Design review of a minibinder against a Hyphomicrobiales protein-glutamate methylesterase

The target, which may be a single domain of the methylesterase, had this sequence: MIGSSTGGPQALNEVIAQLGRVIDQVPVLITQHMPPTFTTILAEHLSRASGRTVREAQDGEPVVAGRVYVAPGAIHMQVARRDGNPVIVLRDGPLVNFCKPAVDPLLSTAAQVWGGATLCVILTGMGSDGAKGAAELVAAGGSVIAQDEASSVVWGMPGAVAQAGLCSAILPLGQIAQKVTRIFSGERS

The starting design was this 63-residue minibinder: SPAEFVIESGSEEAYALYLRFRAAHMLREGKTREQVRAFFEANSRSRNANERRAIRRVAEELR

Computed backbone of the complex, before any changes:
């Protein structure tokens, strides 16, 4: 899972461009704090950058390897199991951390669905969205990587998870995709 | 398009446009102008000068 806000589209583009082999093996779910139509266009840009299928998520669709799911603007994206299979759940509701979509609902539900088989990347953004969900994810055995301060436009969201002691790594933006690739290629941090 | 500008640019104008869309959404969802301004100002100490200027400009518009 990847969460971001201010400066996030550029950060996402840089990271996703290098993740094609990872996408082939595992689903990627992205929450960027952006309004409707912007999230559609973001998905198109990320698809071009990665050379893989990146789309705005549809409610009830299966979560499968080879696909990247972008939370639609103005609705929260979550995951659940239905008949043993992970699916996208789109839920309207109040703002979470001043955000809709927010990162916390995605991370909290992902921790319930996948437990310790999760990796969360928090990139540049305002506020602290993602910190509560990241804590739940870590408690379930998952891992968190944060963008470092020097490479962040705003070290709010990544700073919050870093300062909470939740991160297994805090990395410059340019090193994050390589780290993720190493994790999914069988090398452990 | 405004979306492409926000996605592709790191300029003060692009950040300001992004922040205006964020503010409009927060207001539509029931936040007050003061709550939105306070949220932006709490995050105004970024390393990026274009972003700092954009926050200041948009926060002033919310007064």
């Amino acid at each position: 899972m990847i969460g971001s806000s201010t400066g996030g589209p550029q950060a996402l583009n840089e990271v996703i461009a290098q993740l094609g082999r990872v996408i082939d093996q595992v689903p990627v779910l992205i929450t960027q704090h952006m309004p409707p139509t912007f999230t559609t266009i973001l998905a198109e840009h990320l698809s071009r950058a990665s050379g893989r299928t990146v789309r705005e998520a549809q409610d009830g669709e299966p979560v499968v390897a080879g696909r990247v799911y972008v939370a639609p603007g103005a609705i929260h994206m979550q995951v659940a199991r239905r008949d043993g299979n992970p699916v996208i759940v789109l839920r309207d509701g109040p703002l979470v951390n001043f955000c809709k979509p927010a990162v916390d609902p995605l991370l909290s539900t992902a921790a319930q669905v996948w437990g310790g088989a999760t990796l969360c990347v928090i990139l540049t953004g305002m506020g602290s969205d993602g910190a509560k969900g990241a804590a739940e994810l870590v408690a379930a055995g998952g891992s968190v990587i944060a963008q470092d301060e020097a490479s962040s436009v705003v070290w709010g969201m990544p700073g919050a998870v870093a300062q909470a002691g939740l991160c297994s790594a805090i990395l410059p933006l340019g090193q994050i995709a390589q780290k993720v690739t190493r994790i999914f290629s069988g090398e452990r941090s | 398009s405004p979306a492409e500008f926000v996605i592709e640019s790191g300029s003060e104008e692009a950040y300001a446009l992004y922040l205006r869309f964020r503010a409009a959404h927060m207001l539509r969802e029931g936040k007050t102008r003061e709550q939105v301004r306070a949220f932006f100002e709490a995050n105004s100490r970024s390393r990026n000068a274009n972003e700092r200027r954009a926050i200041r400009r948009v926060a002033e518009e919310l007064r």

Binder helix 1 lay against a largely hydrophobic target patch of Pro9, Met34, Phe38, Ile41 and Leu42, edged by Gln10 and His45. Helix 2 ran past target Ser5 and His33 to Leu95, Phe98 and Lys100. Helices 3 and 4 and the loop between them covered target Met126, Gly127, Glu149, Val153 and Val154. All structures and binding effects here are model predictions, and experiments might disagree.

1. Introduced into the starting design, A3I/N43Y was a large predicted setback for binding. Binder Ala3 had packed against target Phe38 and Ile41, while Asn43 had touched target Met126 and hydrogen-bonded to the Gly127 backbone. Both replacements were bulkier, but the variant could not be placed reliably on the target, so the cause stayed unclear.

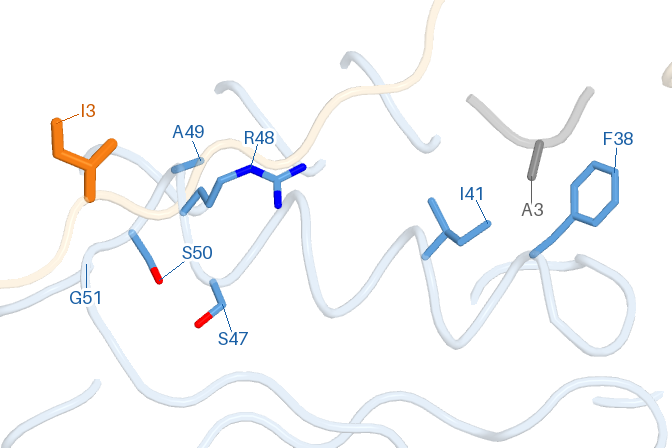
A3I overlaid on the earlier pose near target Phe38 and Ile41, with the old side chain gray, the new one orange and target residues blue. Throughout, dashed lines are the polar contacts of just the one model drawn; the text counts only contacts that most of the models share.

2. With A3I/R22M/N43Y, the running best was predicted to remain by far the better binder. The additional mutation replaced Arg22 in helix 2, which had hydrogen-bonded to target Ser5 and packed against His33. Methionine offered similar flexibility without the charged tip. No dependable complex emerged to show how it sat.

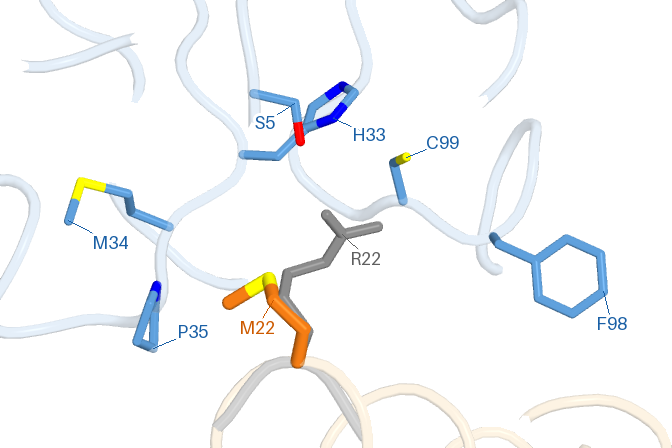
R22M overlaid on the earlier pose near target Ser5, His33 and Met34.

3. Predicted binding strength for R22M/F39Y/N43Y was far lower than for the running best. Phe39 in helix 3 had rested against target Phe98, Met126 and Gly127, and tyrosine added only a hydroxyl to its ring. The pose was again uncertain. N43Y was common to all the variants so far, but had never been tested alone.

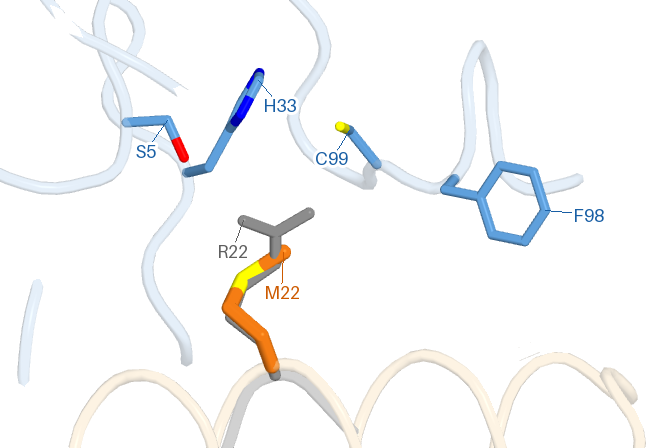
R22M overlaid on the earlier pose beside target Ser5, His33 and Phe98.

4. E29L/F39L came out as a likely much looser binder than the running best, with no trustworthy pose. Glu29 in helix 2 had packed against target Leu95 and formed a salt bridge with Lys100. Leucine could not supply that charge, and at position 39 it removed the aromatic ring next to target Phe98. Either loss may have mattered.

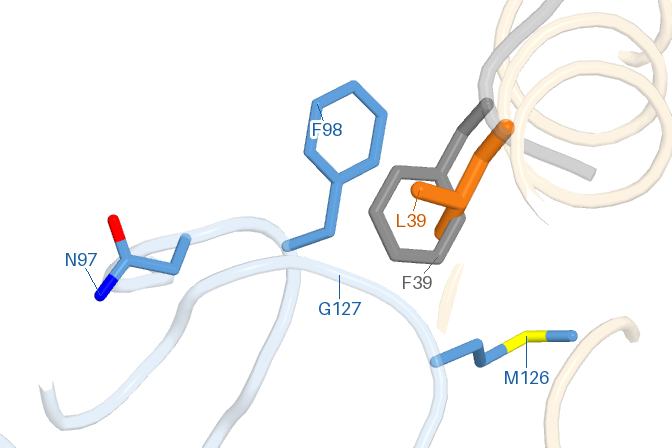
F39L among target Phe98, Met126 and Gly127.

5. After A3W/V6M/N43V, the binder showed a large loss in predicted affinity, and its placement was unresolved. Binder Ala3 and Val6 had both contacted target Phe38, so tryptophan and methionine together may have crowded the helix 1 face. Valine at 43 also lacked the amide suited to bonding with the target Gly127 backbone.

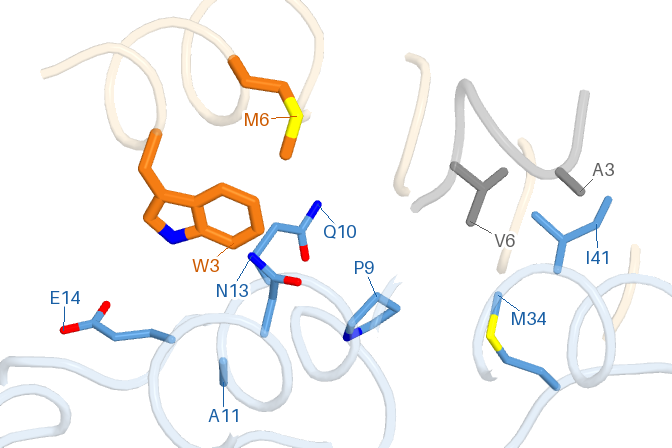
A3W and V6M overlaid on the earlier pose near target Pro9, Gln10, Met34 and Ile41.

6. F21L/R47E/I55D was a severe setback for modelled binding and gave no credible complex. Binder Phe21 had packed against target Phe38, Arg47 against Glu149, and Ile55 against Met126. The mutations removed an aromatic pairing, put an acid near an acid and placed a charge at a hydrophobic contact. Each was a plausible cost.

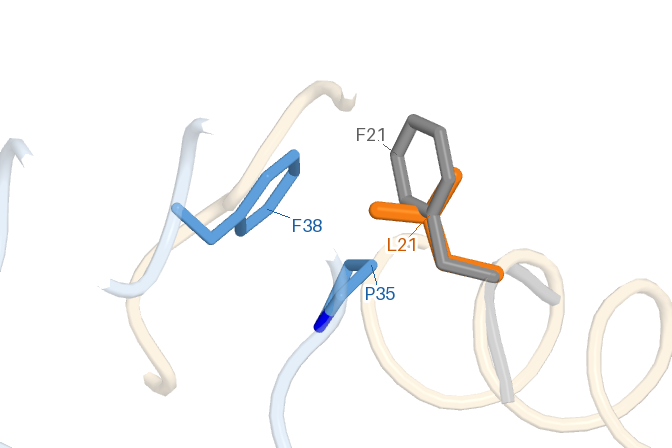
F21L overlaid on the earlier pose beside target Pro35 and Phe38.

7. Against A3H/E29R, the running best was expected to be much the better binder. Histidine brought a polar ring to the spot where Ala3 had met target Phe38 and Ile41. Arginine reversed the charge that had paired with target Lys100. Repulsion was a reasonable inference, though no firm pose supported it.

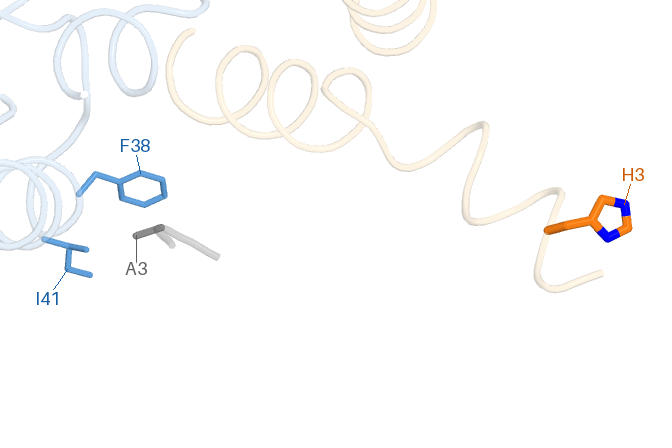
A3H overlaid on the earlier pose beside target Phe38 and Ile41.

8. Computed binding strength for E8L/S46A/R47A fell far below that of the running best, without a settled pose. Glu8 in helix 1 had hydrogen-bonded to target His45, which leucine could not do. In the loop, binder Ser46 had only grazed target Val153 and Val154, while Arg47 had lain against Glu149. Stripping these polar groups may have removed interactions that oriented the binder.

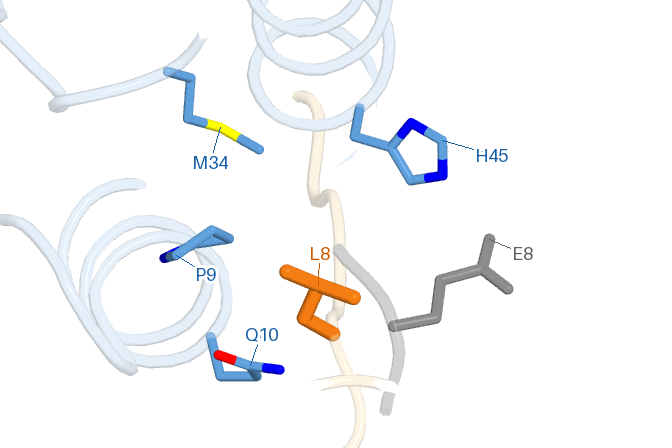
E8L overlaid on the earlier pose near target Gln10 and His45.

9. R22M/H25F came out as a likely tighter binder and became the running best. Binder Met22 gave up arginine's hydrogen bond to target Ser5, but kept His33 and added Met34. Phe25 retained histidine's packing against target Ala74 and Lys100 and also reached Leu95. Elsewhere, binder Gln35 gained target Phe98, while Met26 lost Leu95 and Ile55 lost its packing on Met126. This stretch of helix 2 seemed to suit nonpolar side chains, although the two mutations could not be separated. Methionine at 22 was evidently acceptable in this company, despite variants 2 and 3.

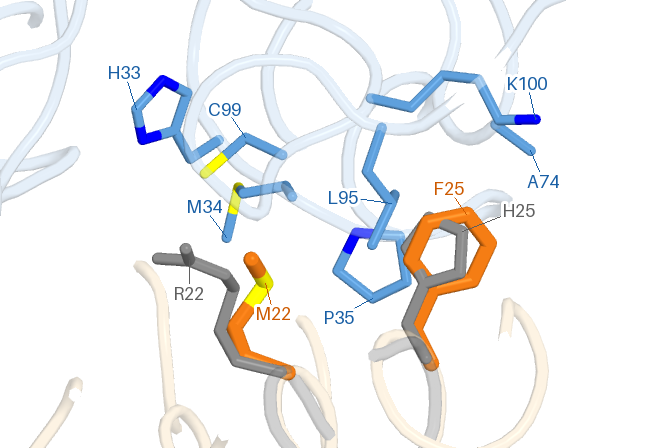
H25F and R22M against target His33, Met34, Ala74, Leu95 and Lys100.

10. After E8V/S9L/I55V, predicted affinity dropped sharply relative to the running best, and no reliable pose remained. Valine removed the hydrogen bond from binder Glu8 to target His45. Ser9, just past helix 1, had made a backbone hydrogen bond with target Gln10, and leucine may have disturbed that loop's shape. Binder Ile55 had by then hardly contacted target Met126.

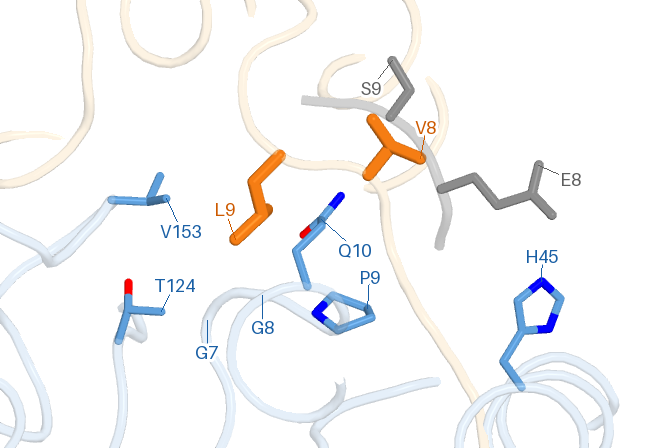
E8V and S9L overlaid on the earlier pose near target Pro9, Gln10 and His45.

11. Introduced into the running best, A3H/S9E/N48L was a major predicted setback. Histidine again replaced the alanine facing target Phe38 and Ile41, and glutamate replaced the small serine bonded to target Gln10. Binder Asn48 had packed against target Val153, a partner that might have suited leucine. With the binding mode undetermined, the contacts could not single out a cause.

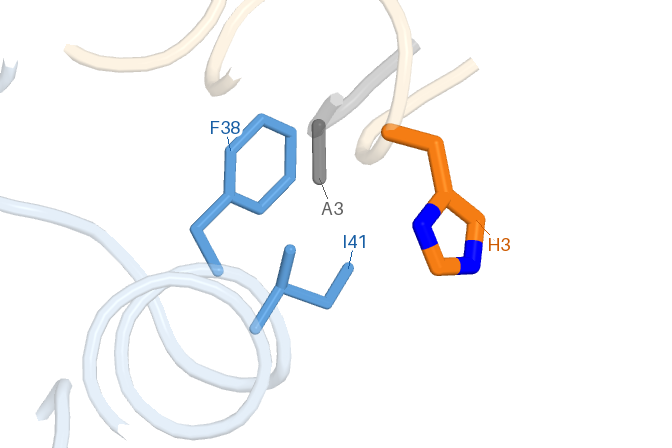
A3H beside target Phe38 and Ile41.

12. With E8T/F39V/R47D, the running best stayed far ahead as a predicted binder, and the variant found no convincing pose. Threonine was probably too short to reach target His45 as Glu8 had. Valine offered much less surface than Phe39 to target Phe98 and Met126, and aspartate put a negative charge near target Glu149.

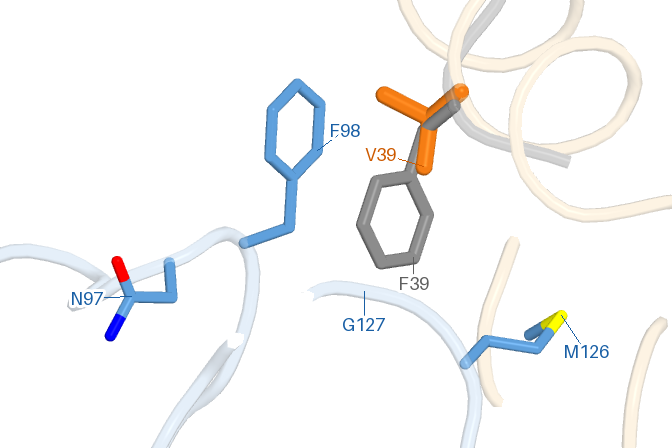
F39V overlaid on the earlier pose near target Phe98, Met126 and Gly127.

13. Predicted binding strength for F39Y/N43Y/E51Y was higher than for the running best, and all three mutations were carried forward. Binder Tyr39 kept phenylalanine's partners, target Phe98, Met126 and Gly127. Tyr43 stayed on target Met126 and traded the Gly127 hydrogen bond and Val154 contact for packing against Gly127 and Gly156. Tyr51 in helix 4 kept target Val153 and Val154 and picked up Thr6. Binder Leu19 and Gln35 lost target Met126 and Phe98, respectively. Flat rings plausibly suited the glycines, which have no side chains to obstruct them. Yet this design differed from variant 3 only by H25F and E51Y, so the value of Tyr39 and Tyr43 appeared to depend on one or both of those mutations.

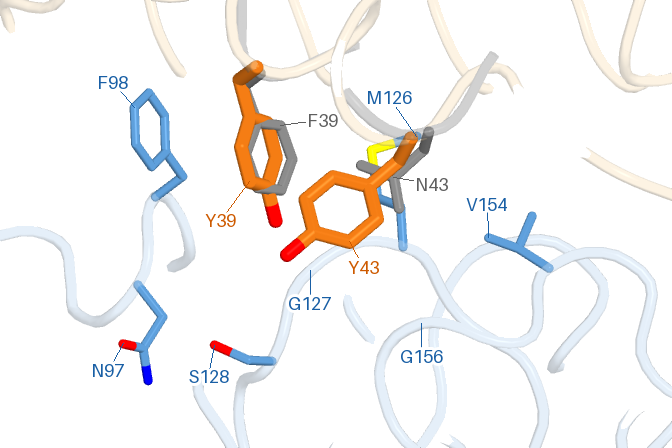
N43Y and F39Y against target Phe98, Met126, Gly127 and Gly156.

14. S9N/M26F/E29Q came out as a probably far weaker binder than the running best and could not be positioned with confidence. Glutamine kept the size of binder Glu29 but not its charge, forfeiting the salt bridge to target Lys100. Phenylalanine was more rigid than Met26, which had packed against target Phe98, and asparagine altered the loop residue bonded to target Gln10. Their shares in the loss were unknown.

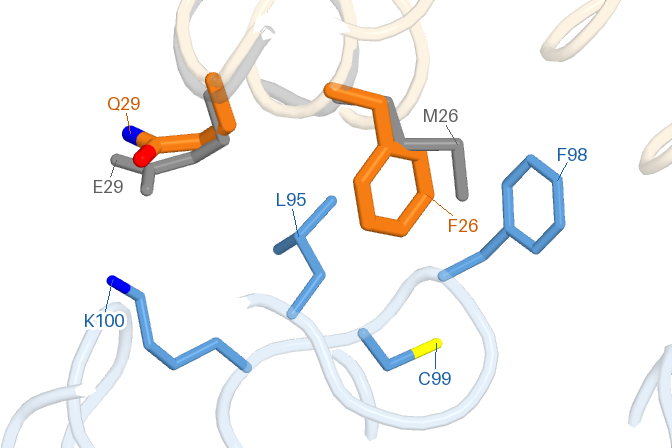
E29Q and M26F overlaid on the earlier pose near target Leu95, Phe98 and Lys100.

15. After A3I/Y15L/L27I, the binder showed a gain in predicted affinity and became the running best. Binder Ile3 kept target Phe38 and Ile41 and extended to Thr37. In helix 2, Leu15 preserved tyrosine's contact with target Val153, while position 27 had no stable target contact before or after. Binder Glu4 gained target His45, Tyr18 gained Met34, Phe25 exchanged Leu95 for Pro35, and Ile7 lost Met34. Fuller hydrophobic packing at position 3 may have helped, but it was not isolated, and A3I had also been part of variants 1 and 2.

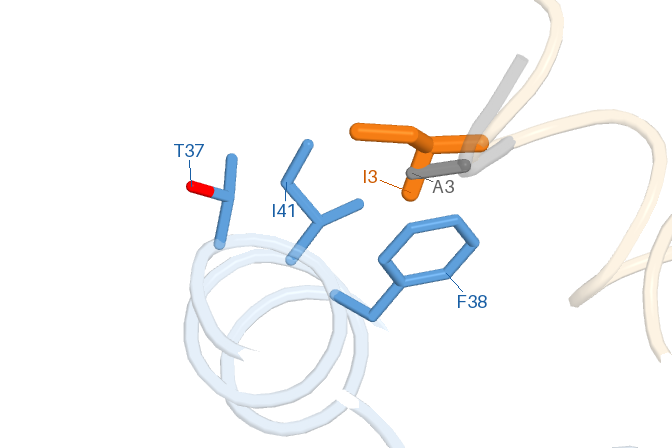
A3I against target Thr37, Phe38 and Ile41.

16. V6Y/I7M/Y43T was a large setback for predicted binding. Binder Tyr6 left valine's partner, target Phe38, for Pro9, Met34 and a hydrogen bond to the Gly7 backbone. Met7 kept isoleucine's packing and added target Met34, but both positions lost their backbone hydrogen bonds to target Gln10. Thr43 kept target Met126 and touched Val154, yet no longer covered Gly127 or Gly156. Binder Met22 gained target Pro35, while Glu4's contact and Glu8's hydrogen bond with His45 disappeared, as did Tyr18's packing on Ser5. The new contacts apparently did not compensate for a disturbed helix 1 and the missing ring at 43.

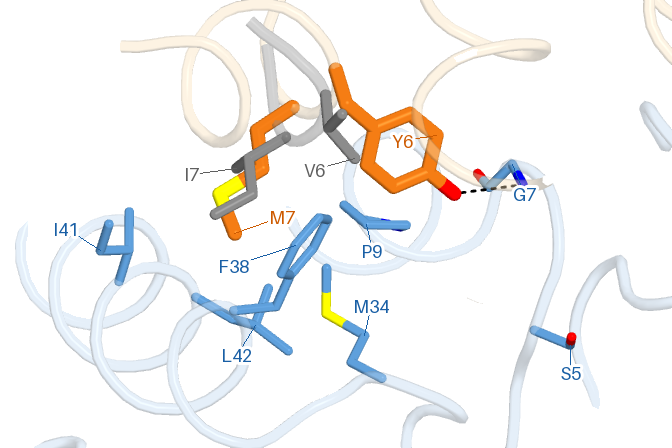
I7M and V6Y near target Gly7, Pro9, Met34, Phe38, Ile41 and Leu42.

17. Against Y18L/F21Y/R45M, the running best was predicted to remain the better binder. Tyr18 in helix 2 had hydrogen-bonded to target Ser5 and the His33 backbone and packed against Ser5, Thr6 and Met34. Leucine kept only Met34. Binder Tyr21 still met target Phe38, and Met45, like the arginine before it, merely brushed target Val154. Binder Met22 also lost target His33 and Met34, and Phe25 lost Pro35. The contacts pointed to Y18L as the likeliest cause, since tyrosine had supplied both a ring and a hydroxyl.

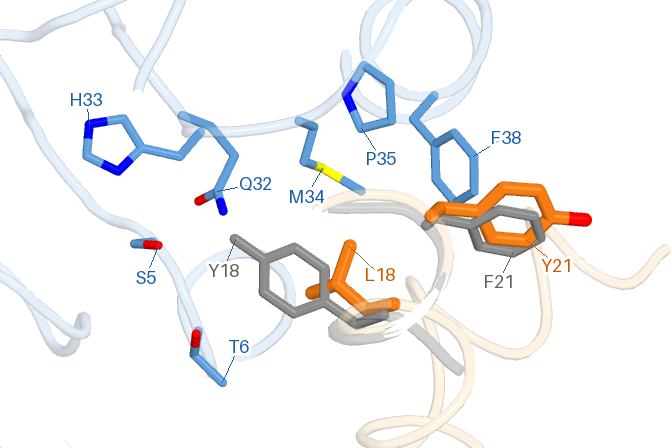
Y18L and F21Y near target Ser5, Thr6, His33, Met34 and Phe38.

Variant 15 was the best design overall, carrying A3I/Y15L/R22M/H25F/L27I/F39Y/N43Y/E51Y. It was predicted to bind far better than the starting design, and its modelled interface was confident. Its sequence was: SPIEFVIESGSEEALALYLRFMAAFMIREGKTREQVRAYFEAYSRSRNANYRRAIRRVAEELR

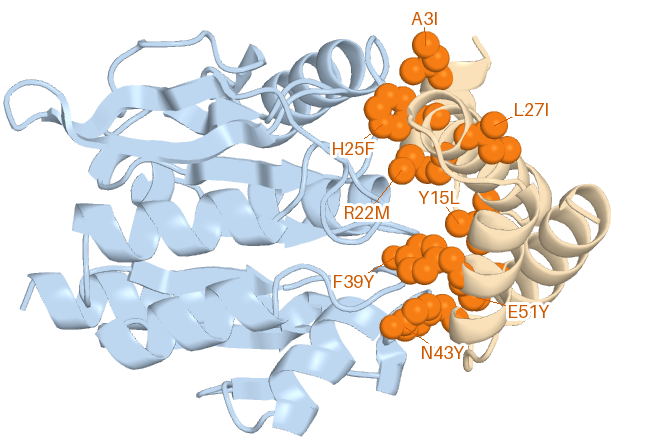
The whole final complex, with the target pale blue, the binder pale orange and side chains that differ from the start as orange spheres.

Because mutations always came in groups, the preferences at single positions remained inferences. In helix 1, the predictions favored aliphatic Ile3, Val6 and Ile7 on the target patch around Phe38 and Ile41, with the backbone hydrogen bonds to Gln10 intact. In helix 2, they favored Tyr18 for bonding to target Ser5 and His33, Phe21 against Phe38, and nonpolar Met22 and Phe25 along His33 to Pro36. Tyrosines at binder positions 39, 43 and 51 were favored together over target Phe98, Met126, Gly127, Val153, Val154 and Gly156.

Around that packing, the predictions favored keeping binder Glu8 at target His45, Ser9 at Gln10, Glu29 at Lys100 and Arg47 at Glu149, where the final model showed a salt bridge. They disfavored combinations that removed or reversed those charges, put histidine or tryptophan at 3, enlarged Val6 or Ser9, or replaced the rings at 18, 21, 39 or 43 with smaller side chains.